User: How can a small protein grip a site that mixes exposed nonpolar side chains with arginines and lysines? That is the problem on these strands and loops of the acyl-CoA thioester hydrolase YbgC from Alphaproteobacteria.

Target: MKKIHCSDFTVFYEDTDSTGFSYHTSYLKFAERARSKMLIDSFPDIVSKINLKTHFFVIREINVEYFKPAFLFDNLIISTFFVRNQMASFHLQHNVLRDKTLLCKIKVKLVWIDAESKLPLRLPSDLISRFKLMEVV

Starting minibinder: MIKVAVYEGEEKSDLFEETFETPEELGRVVKLVSRFLLGDNFTAEPGRSEENGALAVVVRSLDDSNSLQFVIDQEDGGEADVETVLDIVRQ

Folding the sequences together gives this model.
């Protein structure tokens, strides 16, 4: 499993309940933003296809492990890892950290979809080759 | 209505689930997904899901070890529907 991206996020009011604890669903939103930043940062051709609305990713499966709460104004680091892929799908893991403490672990399966037919397409070969070559310290 | 779950590879990794009104509609989709993922060189055979024994169409690449399984969730008439799907996919 290889770390391929790292993002920072601050917990804001919209992410928390009235007591200042983050909603469990806020971790999913942070992970989605981290995935989106990874695509924007590293895969402009894929982002272009998504912007043209000819292709998109669908989340097929999410598994979440909650360990500790996040609080209003916490600074979180989201480390994204490439796990593996098949023909039309790949798996990522997002680790949500405060300092060095793991708060949440999110595993997602994504499928590459043709927007017109809504059917799965083979992953772009450069996406997978780049994931295998990417490494972030 | 014919409910289908689609899996890729030996691990049976889930891709999507959909319903179809006719086996002909399903056959066209099976053929299209097979072309999208496996290219032009594949075979199709009837099969059964190991999990629950449901009827399936198994599509295997002739170029590599890739495969797809289309598991059909239907209580009656399924064997004739599978034959229709296979006829379409093999055209």
């Amino acid at each position: 499993m290889k770390k391929i991206h790292c993002s920072d996020f601050t917990v804001f009011y919209e992410d928390t309940d009235s007591t200042g604890f983050s909603y469990h669903t806020s971790y999913l939103k942070f992970a989605e933003r981290a995935r989106s930043k990874m695509l924007i940062d590293s895969f402009p051709d894929i982002v272009s296809k998504i912007n043209l609305k000819t292709h998109f990713f669908v989340i097929r499966e999410i598994n979440v492990e909650y360990f500790k709460p996040a609080f209003l104004f916490d600074n979180l680091i989201i480390s994204t890892f490439f796990v593996r892929n098949q023909m039309a799908s790949f798996h990522l893991q997002h680790n949500v950290l405060r300092d060095k403490t793991l708060l949440c672990k999110i595993k997602v399966k994504l499928v590459w979809i043709d927007a017109e037919s809504k059917l799965p397409l083979r992953l772009p070969s450069d996406l997978i080759s780049r994931f295998k070559l990417m490494e972030v310290v | 209505m014919i409910k289908v779950a689609v899996y890729e590879g030996e691990e049976k990794s889930d891709l999507f689930e959909e319903t179809f009104e006719t086996p002909e509609e399903l056959g066209r989709v099976v053929k299209l997904v097979s072309r999208f993922l496996l290219g032009d060189n594949f075979t199709a055979e009837p099969g059964r899901s190991e999990e629950n024994g449901a009827l399936a169409v198994v599509v295997r690449s002739l170029d590599d070890s890739n495969s797809l399984q289309f598991v059909i969730d239907q209580e009656d008439g399924g064997e004739a529907d599978v034959e229709t799907v296979l006829d379409i996919v093999r055209q």

Advisor: Every verdict on binding comes from a prediction, and the structures too are computed rather than measured. Initially, the binder's first helix lies against target L119, P120 and L121, while its E8, L38, N66 and L68 surround target M87. Each round mutates the incumbent, the best binder so far.

User: What happens with E to A at position 8, L to W at 15 and E to L at 17?

Advisor: Predicted binding is weaker, with no reliable placement of the binder. Tryptophan may crowd target V111 and P120, where L15 sits, but the mutations' effects cannot be separated.

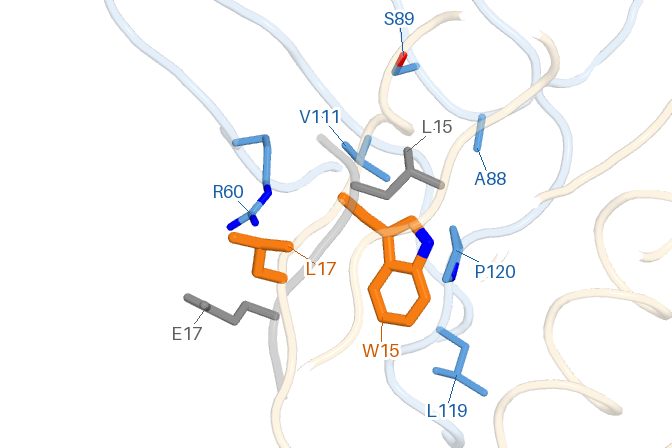
L to W at 15 and E to L at 17 near target R60 and P120, with old side chains gray, new ones orange and target residues blue. In every panel, a dashed line is a polar contact in that particular model; some don't hold up in repeat predictions, and the text doesn't count them.

User: And E to P at position 8, F to E at 16 and F to W at 36?

Advisor: These are predicted to weaken binding greatly, leaving the pose uncertain. Proline may distort the first strand, and glutamate is probably a poor substitute for F16 against target P120.

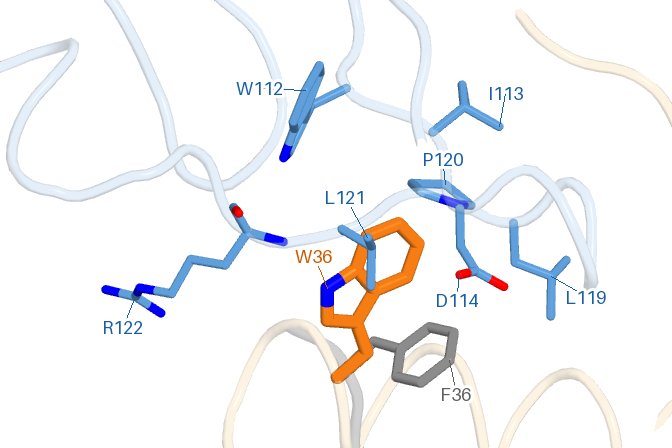
F to W at 36, overlaid on the incumbent's pose near target D114, L119 and L121.

User: What about E to S at position 8, L to Q at 15, F to Q at 16 and L to F at 68?

Advisor: Predicted binding is far weaker, without a dependable pose. Two neighbouring strand residues turn polar, plausibly sacrificing their nonpolar cover over target V111 and P120.

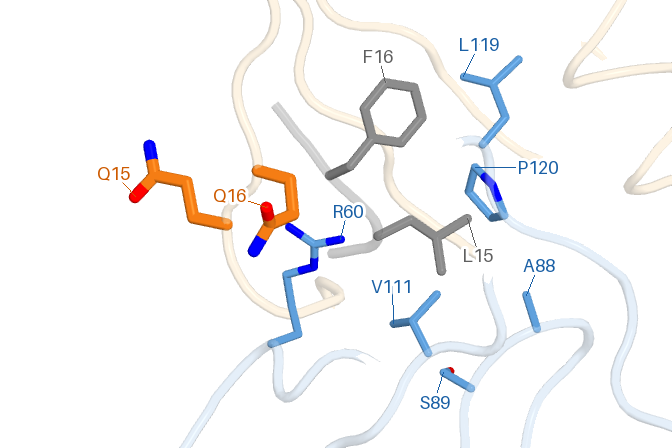
L to Q at 15 and F to Q at 16, overlaid on the incumbent's pose near target V111 and P120.

User: E to M at positions 8 and 11, L to E at 37 and N to Q at 66?

Advisor: The set is predicted to destabilize the complex severely. Its geometry is unresolved, but methionine cannot keep E11's salt bridge to target R84, and position 37 acquires a charge where leucine meets target A88 and L121.

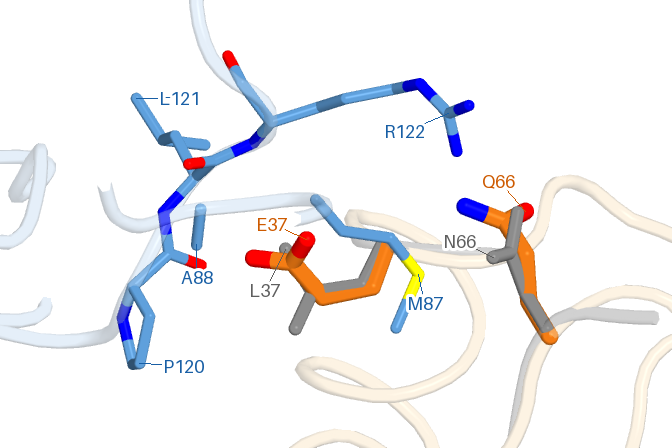
L to E at 37 and N to Q at 66, overlaid on the incumbent's pose near target M87 and L121.

User: L to M at position 37 alone?

Advisor: It is predicted to weaken binding, and no clear pose emerges. Both residues are nonpolar, so leucine's branched shape may matter where the helix meets target A88, L121 and R122.

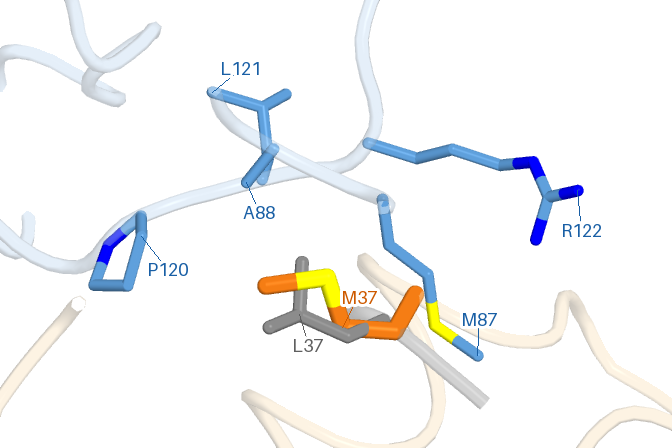
L to M at 37 beside target A88, L121 and R122.

User: E to Y at position 8?

Advisor: Predicted binding is much weaker, with the placement uncertain. E8 hydrogen-bonds to the backbone of target M87, and a bulky ring probably cannot reproduce that fit.

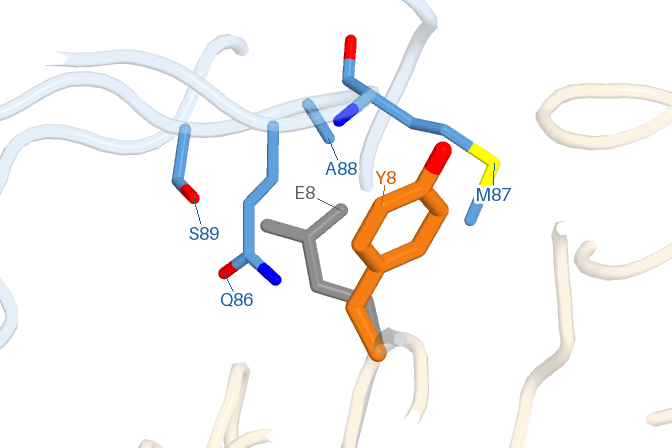
E to Y at 8, overlaid on the incumbent's pose near target Q86 and M87.

User: E to R at position 8, S to W at 13, E to K at 17 and L to A at 32?

Advisor: Together they are predicted to weaken binding sharply. No trustworthy pose remains, though added positive charge near a basic site and loss of the S13 hydroxyl that bonds target K109 could both contribute.

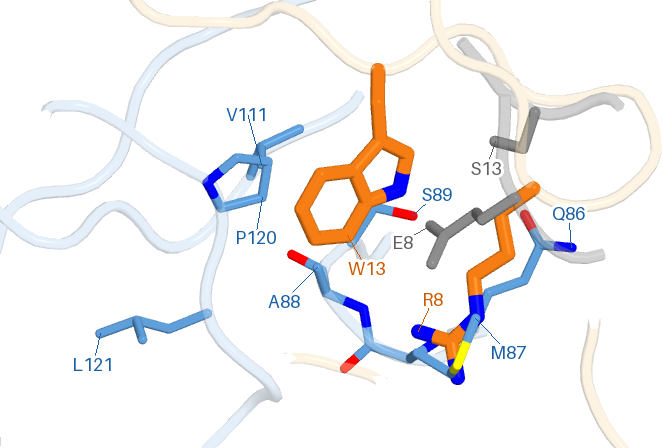
S to W at 13 and E to R at 8, overlaid on the incumbent's pose near target M87 and V111.

User: L to K at position 38?

Advisor: This is predicted to destabilize the complex greatly, leaving its arrangement unclear. Helix residue L38 rests against target M87; lysine may spoil that nonpolar contact and repel nearby target R122.

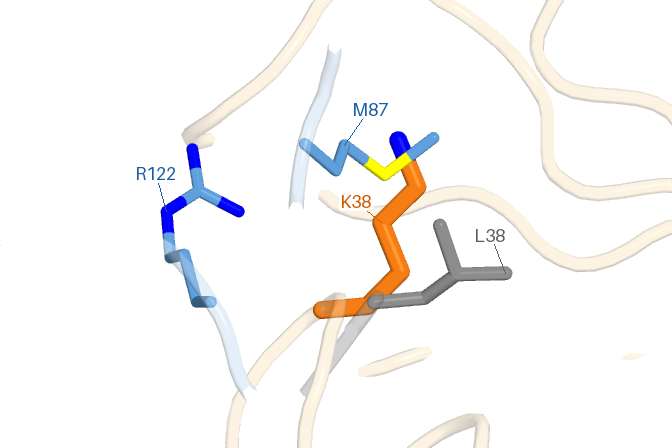
L to K at 38 beside target M87 and R122.

User: L to F at position 32?

Advisor: Predicted binding is weaker. L32 touches target L119 from the helix, and a rigid ring may fit less well, though the new pose is too uncertain to tell.

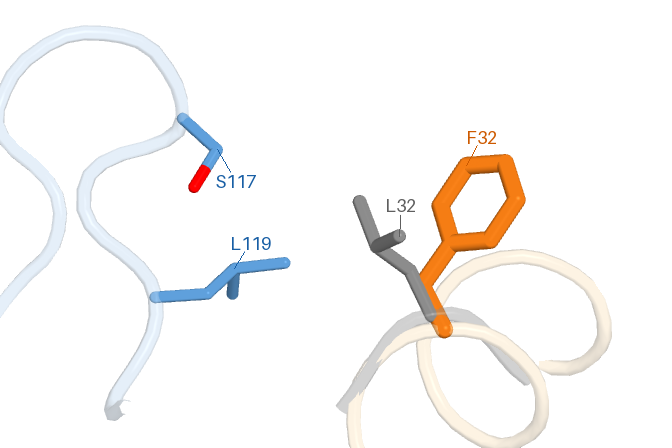
L to F at 32 near target S117 and L119.

User: E to K at position 11, L to M at 15 and L to K at 38?

Advisor: Predicted binding is far weaker, with no settled pose. Lysine at 38 is damaging alone, and reversing the charge at 11 probably turns attraction to target R84 into repulsion.

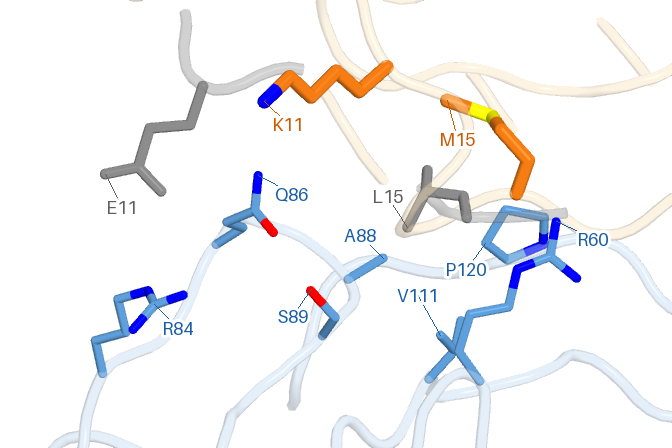
L to M at 15 and E to K at 11 near target R84, V111 and P120.

User: L to K at position 15, V to I at 29, L to F at 37 and L to E at 38?

Advisor: These are predicted to weaken binding, so the starting design remains the incumbent. The new contacts are uncertain, but replacing three interface leucines likely disturbs packing on target M87, V111 and L121.

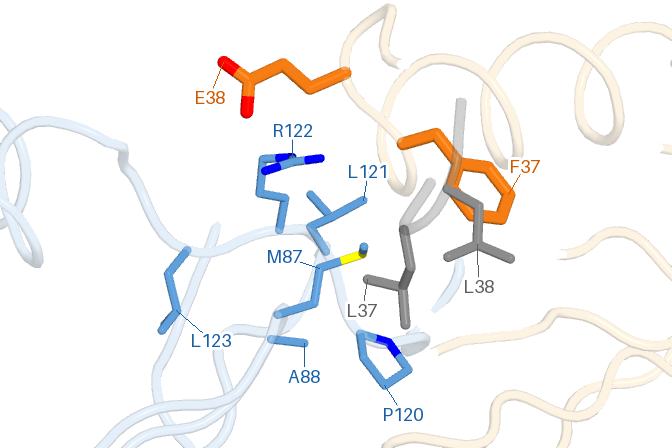
L to F at 37 and L to E at 38 near target M87, L121 and R122.

User: K to R at position 3, D to T at 14 and T to S at 43?

Advisor: Predicted binding is stronger, and this becomes the incumbent. Of the three, only loop position 14 makes steady contact, trading packing on target R60 for a backbone hydrogen bond to target K109. Binder E8 also gains a bond to target S89's backbone. The loop may seat better, although no mutation is isolated.

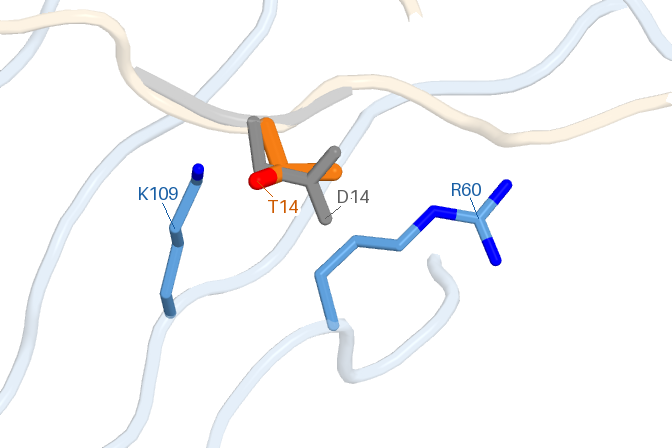
D to T at 14 near target R60 and K109.

User: E to D at position 11, T to D at 14, and L to D at both 15 and 37?

Advisor: They are predicted to destabilize the complex severely, with no credible pose. Despite the site's positive charge, aspartates probably cannot replace leucines against target V111, P120 and L121.

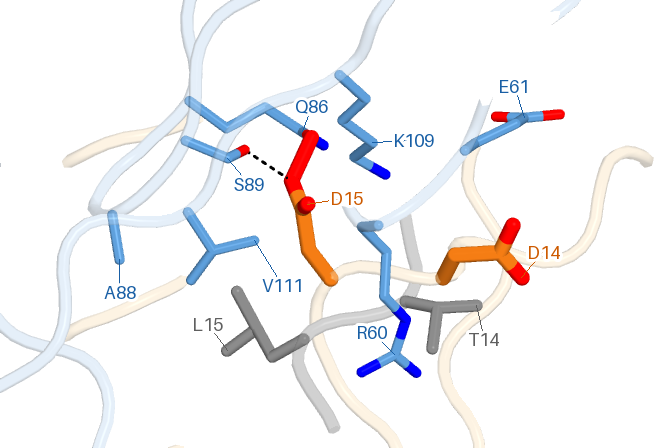
L to D at 15 and T to D at 14 near target R60, K109 and V111.

User: V to F at position 29, S to A at 34, E to D at 50 and V to L at 89?

Advisor: Predicted binding is about the same, so the incumbent stays. F29 touches target L119 as valine does, and the other three make no steady contact. Binder E11 gains partners while E8 loses a hydrogen bond.

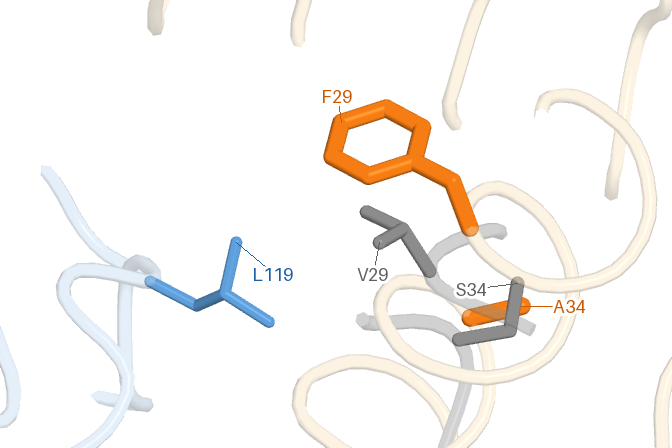
V to F at 29 and S to A at 34, with target L119.

User: T to S at position 14?

Advisor: This is predicted to strengthen binding and is carried forward. Serine exchanges the backbone bond to target K109 for backbone and side-chain hydrogen bonds to target R60. Binder E11 gains target Q86, H91 and K109, while E8 loses its bond to target S89's backbone and V29 leaves target L119. Removing a methyl group may let the loop settle; E11's gains alone seem insufficient, since the previous round has them too.

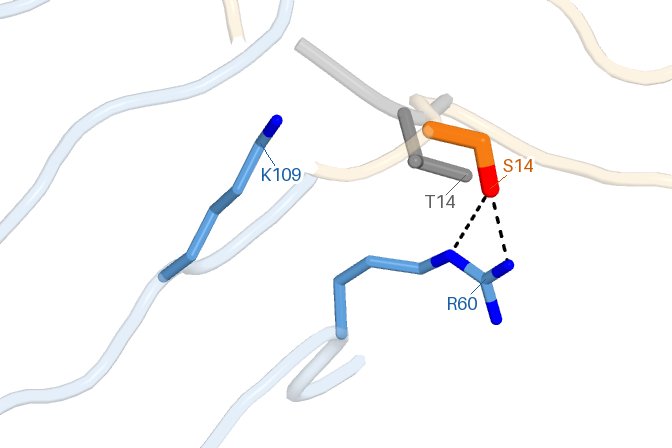
T to S at 14 near target R60 and K109.

User: Q to S at position 69?

Advisor: Predicted binding is essentially unchanged, and the mutation is dropped. Neither residue at this strand position steadily touches the target.

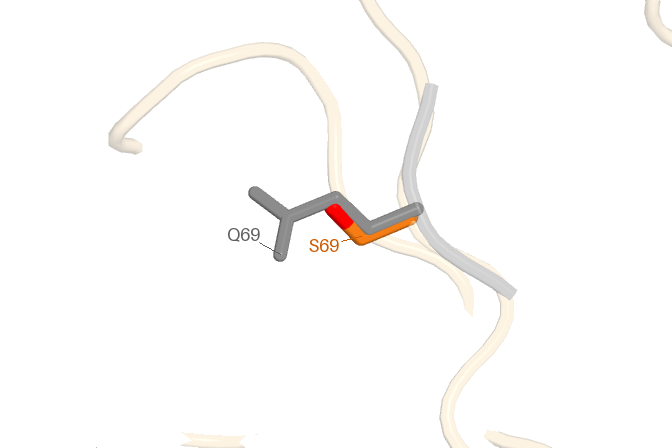
Q to S at 69, with no target residue close enough to draw.

User: E to R at position 8, F to Y at 16, L to R at 37 and L to Q at 68?

Advisor: Predicted binding is much weaker, and the pose is unreliable. Arginine probably cannot replace E8 as a hydrogen-bond acceptor for target M87, A88 and S89, and two leucines touching target M87 also disappear.

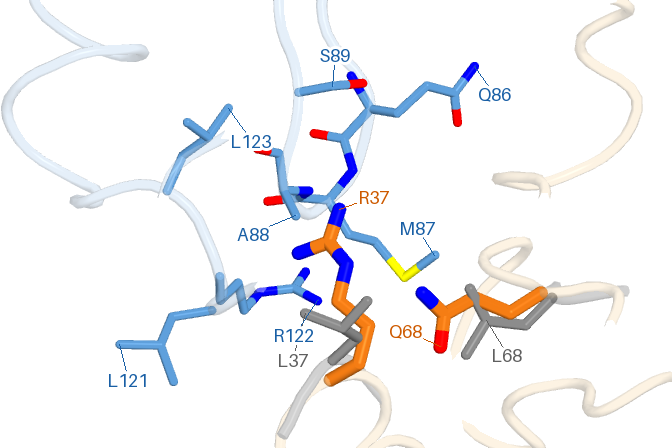
L to R at 37 and L to Q at 68, overlaid on the incumbent's pose near target M87 and R122.

User: L to D at position 15, E to D at 17 and L to Y at 37?

Advisor: The combination is predicted to weaken binding greatly, without a clear placement. Losing both leucines probably disrupts packing around target A88 and P120, and shortening E17 may break its current salt bridge to target R60.

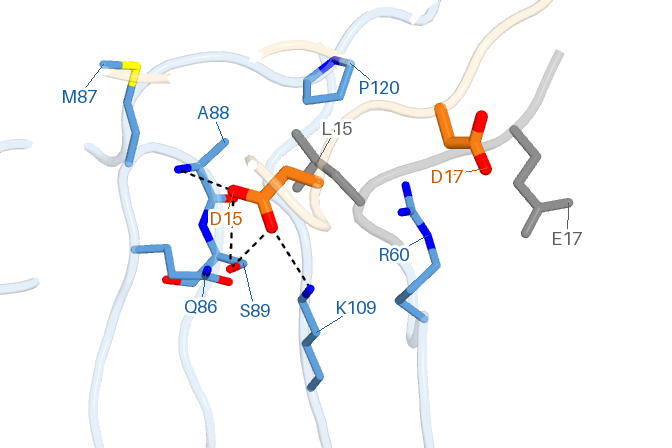
L to D at 15 and E to D at 17 near target R60, A88 and P120.

User: G to E at position 9, F to M at 16, L to Q at 32 and V to A at 89?

Advisor: These are predicted to stabilize the complex, giving a new incumbent. Loop residue E9 adds a backbone hydrogen bond to target Q86. M16 keeps target L119 and P120, Q32 keeps target L119, and A89 makes no steady contact. Binder V33 gains packing on target P120, while E8 loses it on target M87. The new bond may help, but credit cannot be divided.

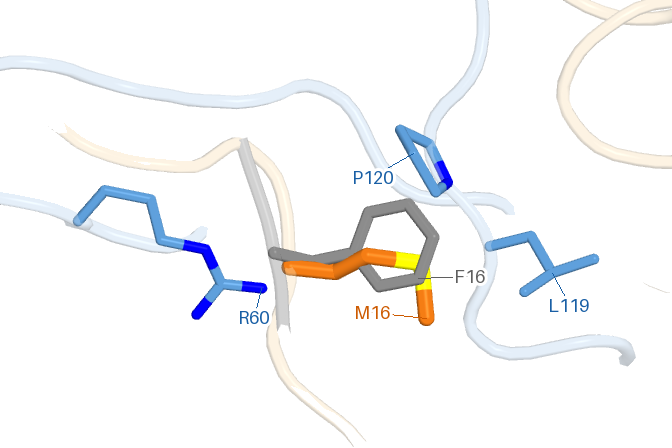
F to M at 16 near target R60, L119 and P120.

User: Which design is best overall, and what does this target want?

Advisor: That incumbent is best, with predicted binding far stronger than at the start. It carries R3, E9, S14, M16, Q32, S43 and A89.

Final sequence: MIRVAVYEEEEKSSLMEETFETPEELGRVVKQVSRFLLGDNFSAEPGRSEENGALAVVVRSLDDSNSLQFVIDQEDGGEADVETVLDIARQ

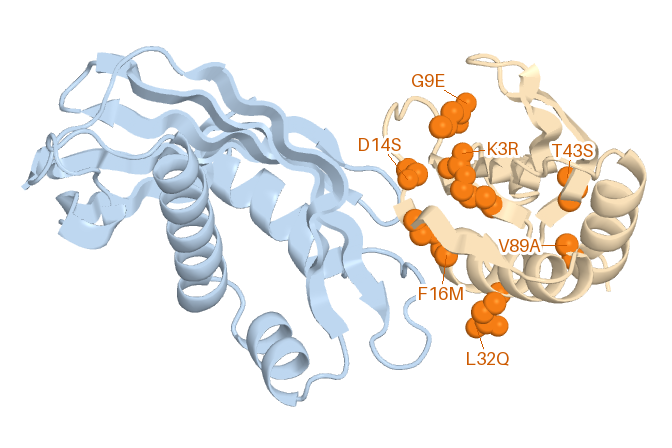
The final complex, with the target pale blue, the binder pale orange and side chains differing from the start as orange spheres.

The predictions favor a nonpolar centre: binder L15 on target V111 and P120, L37 on target A88 and L121, and L38 on target M87, supported by binder V33, F36, L68 and methionine or phenylalanine at 16. Around it they favor precisely placed polar groups: E8 against the backbone of target M87 and A88, E11 pairing with target R84 and K109, and serines at 13 and 14, although S14's contacts do not persist in the final model.

Single mutations argue against tyrosine at 8, phenylalanine at 32, methionine at 37 and lysine at 38. Combined mutations suggest, less certainly, avoiding charges at 15 and 37 and charge reversals at 8 and 11.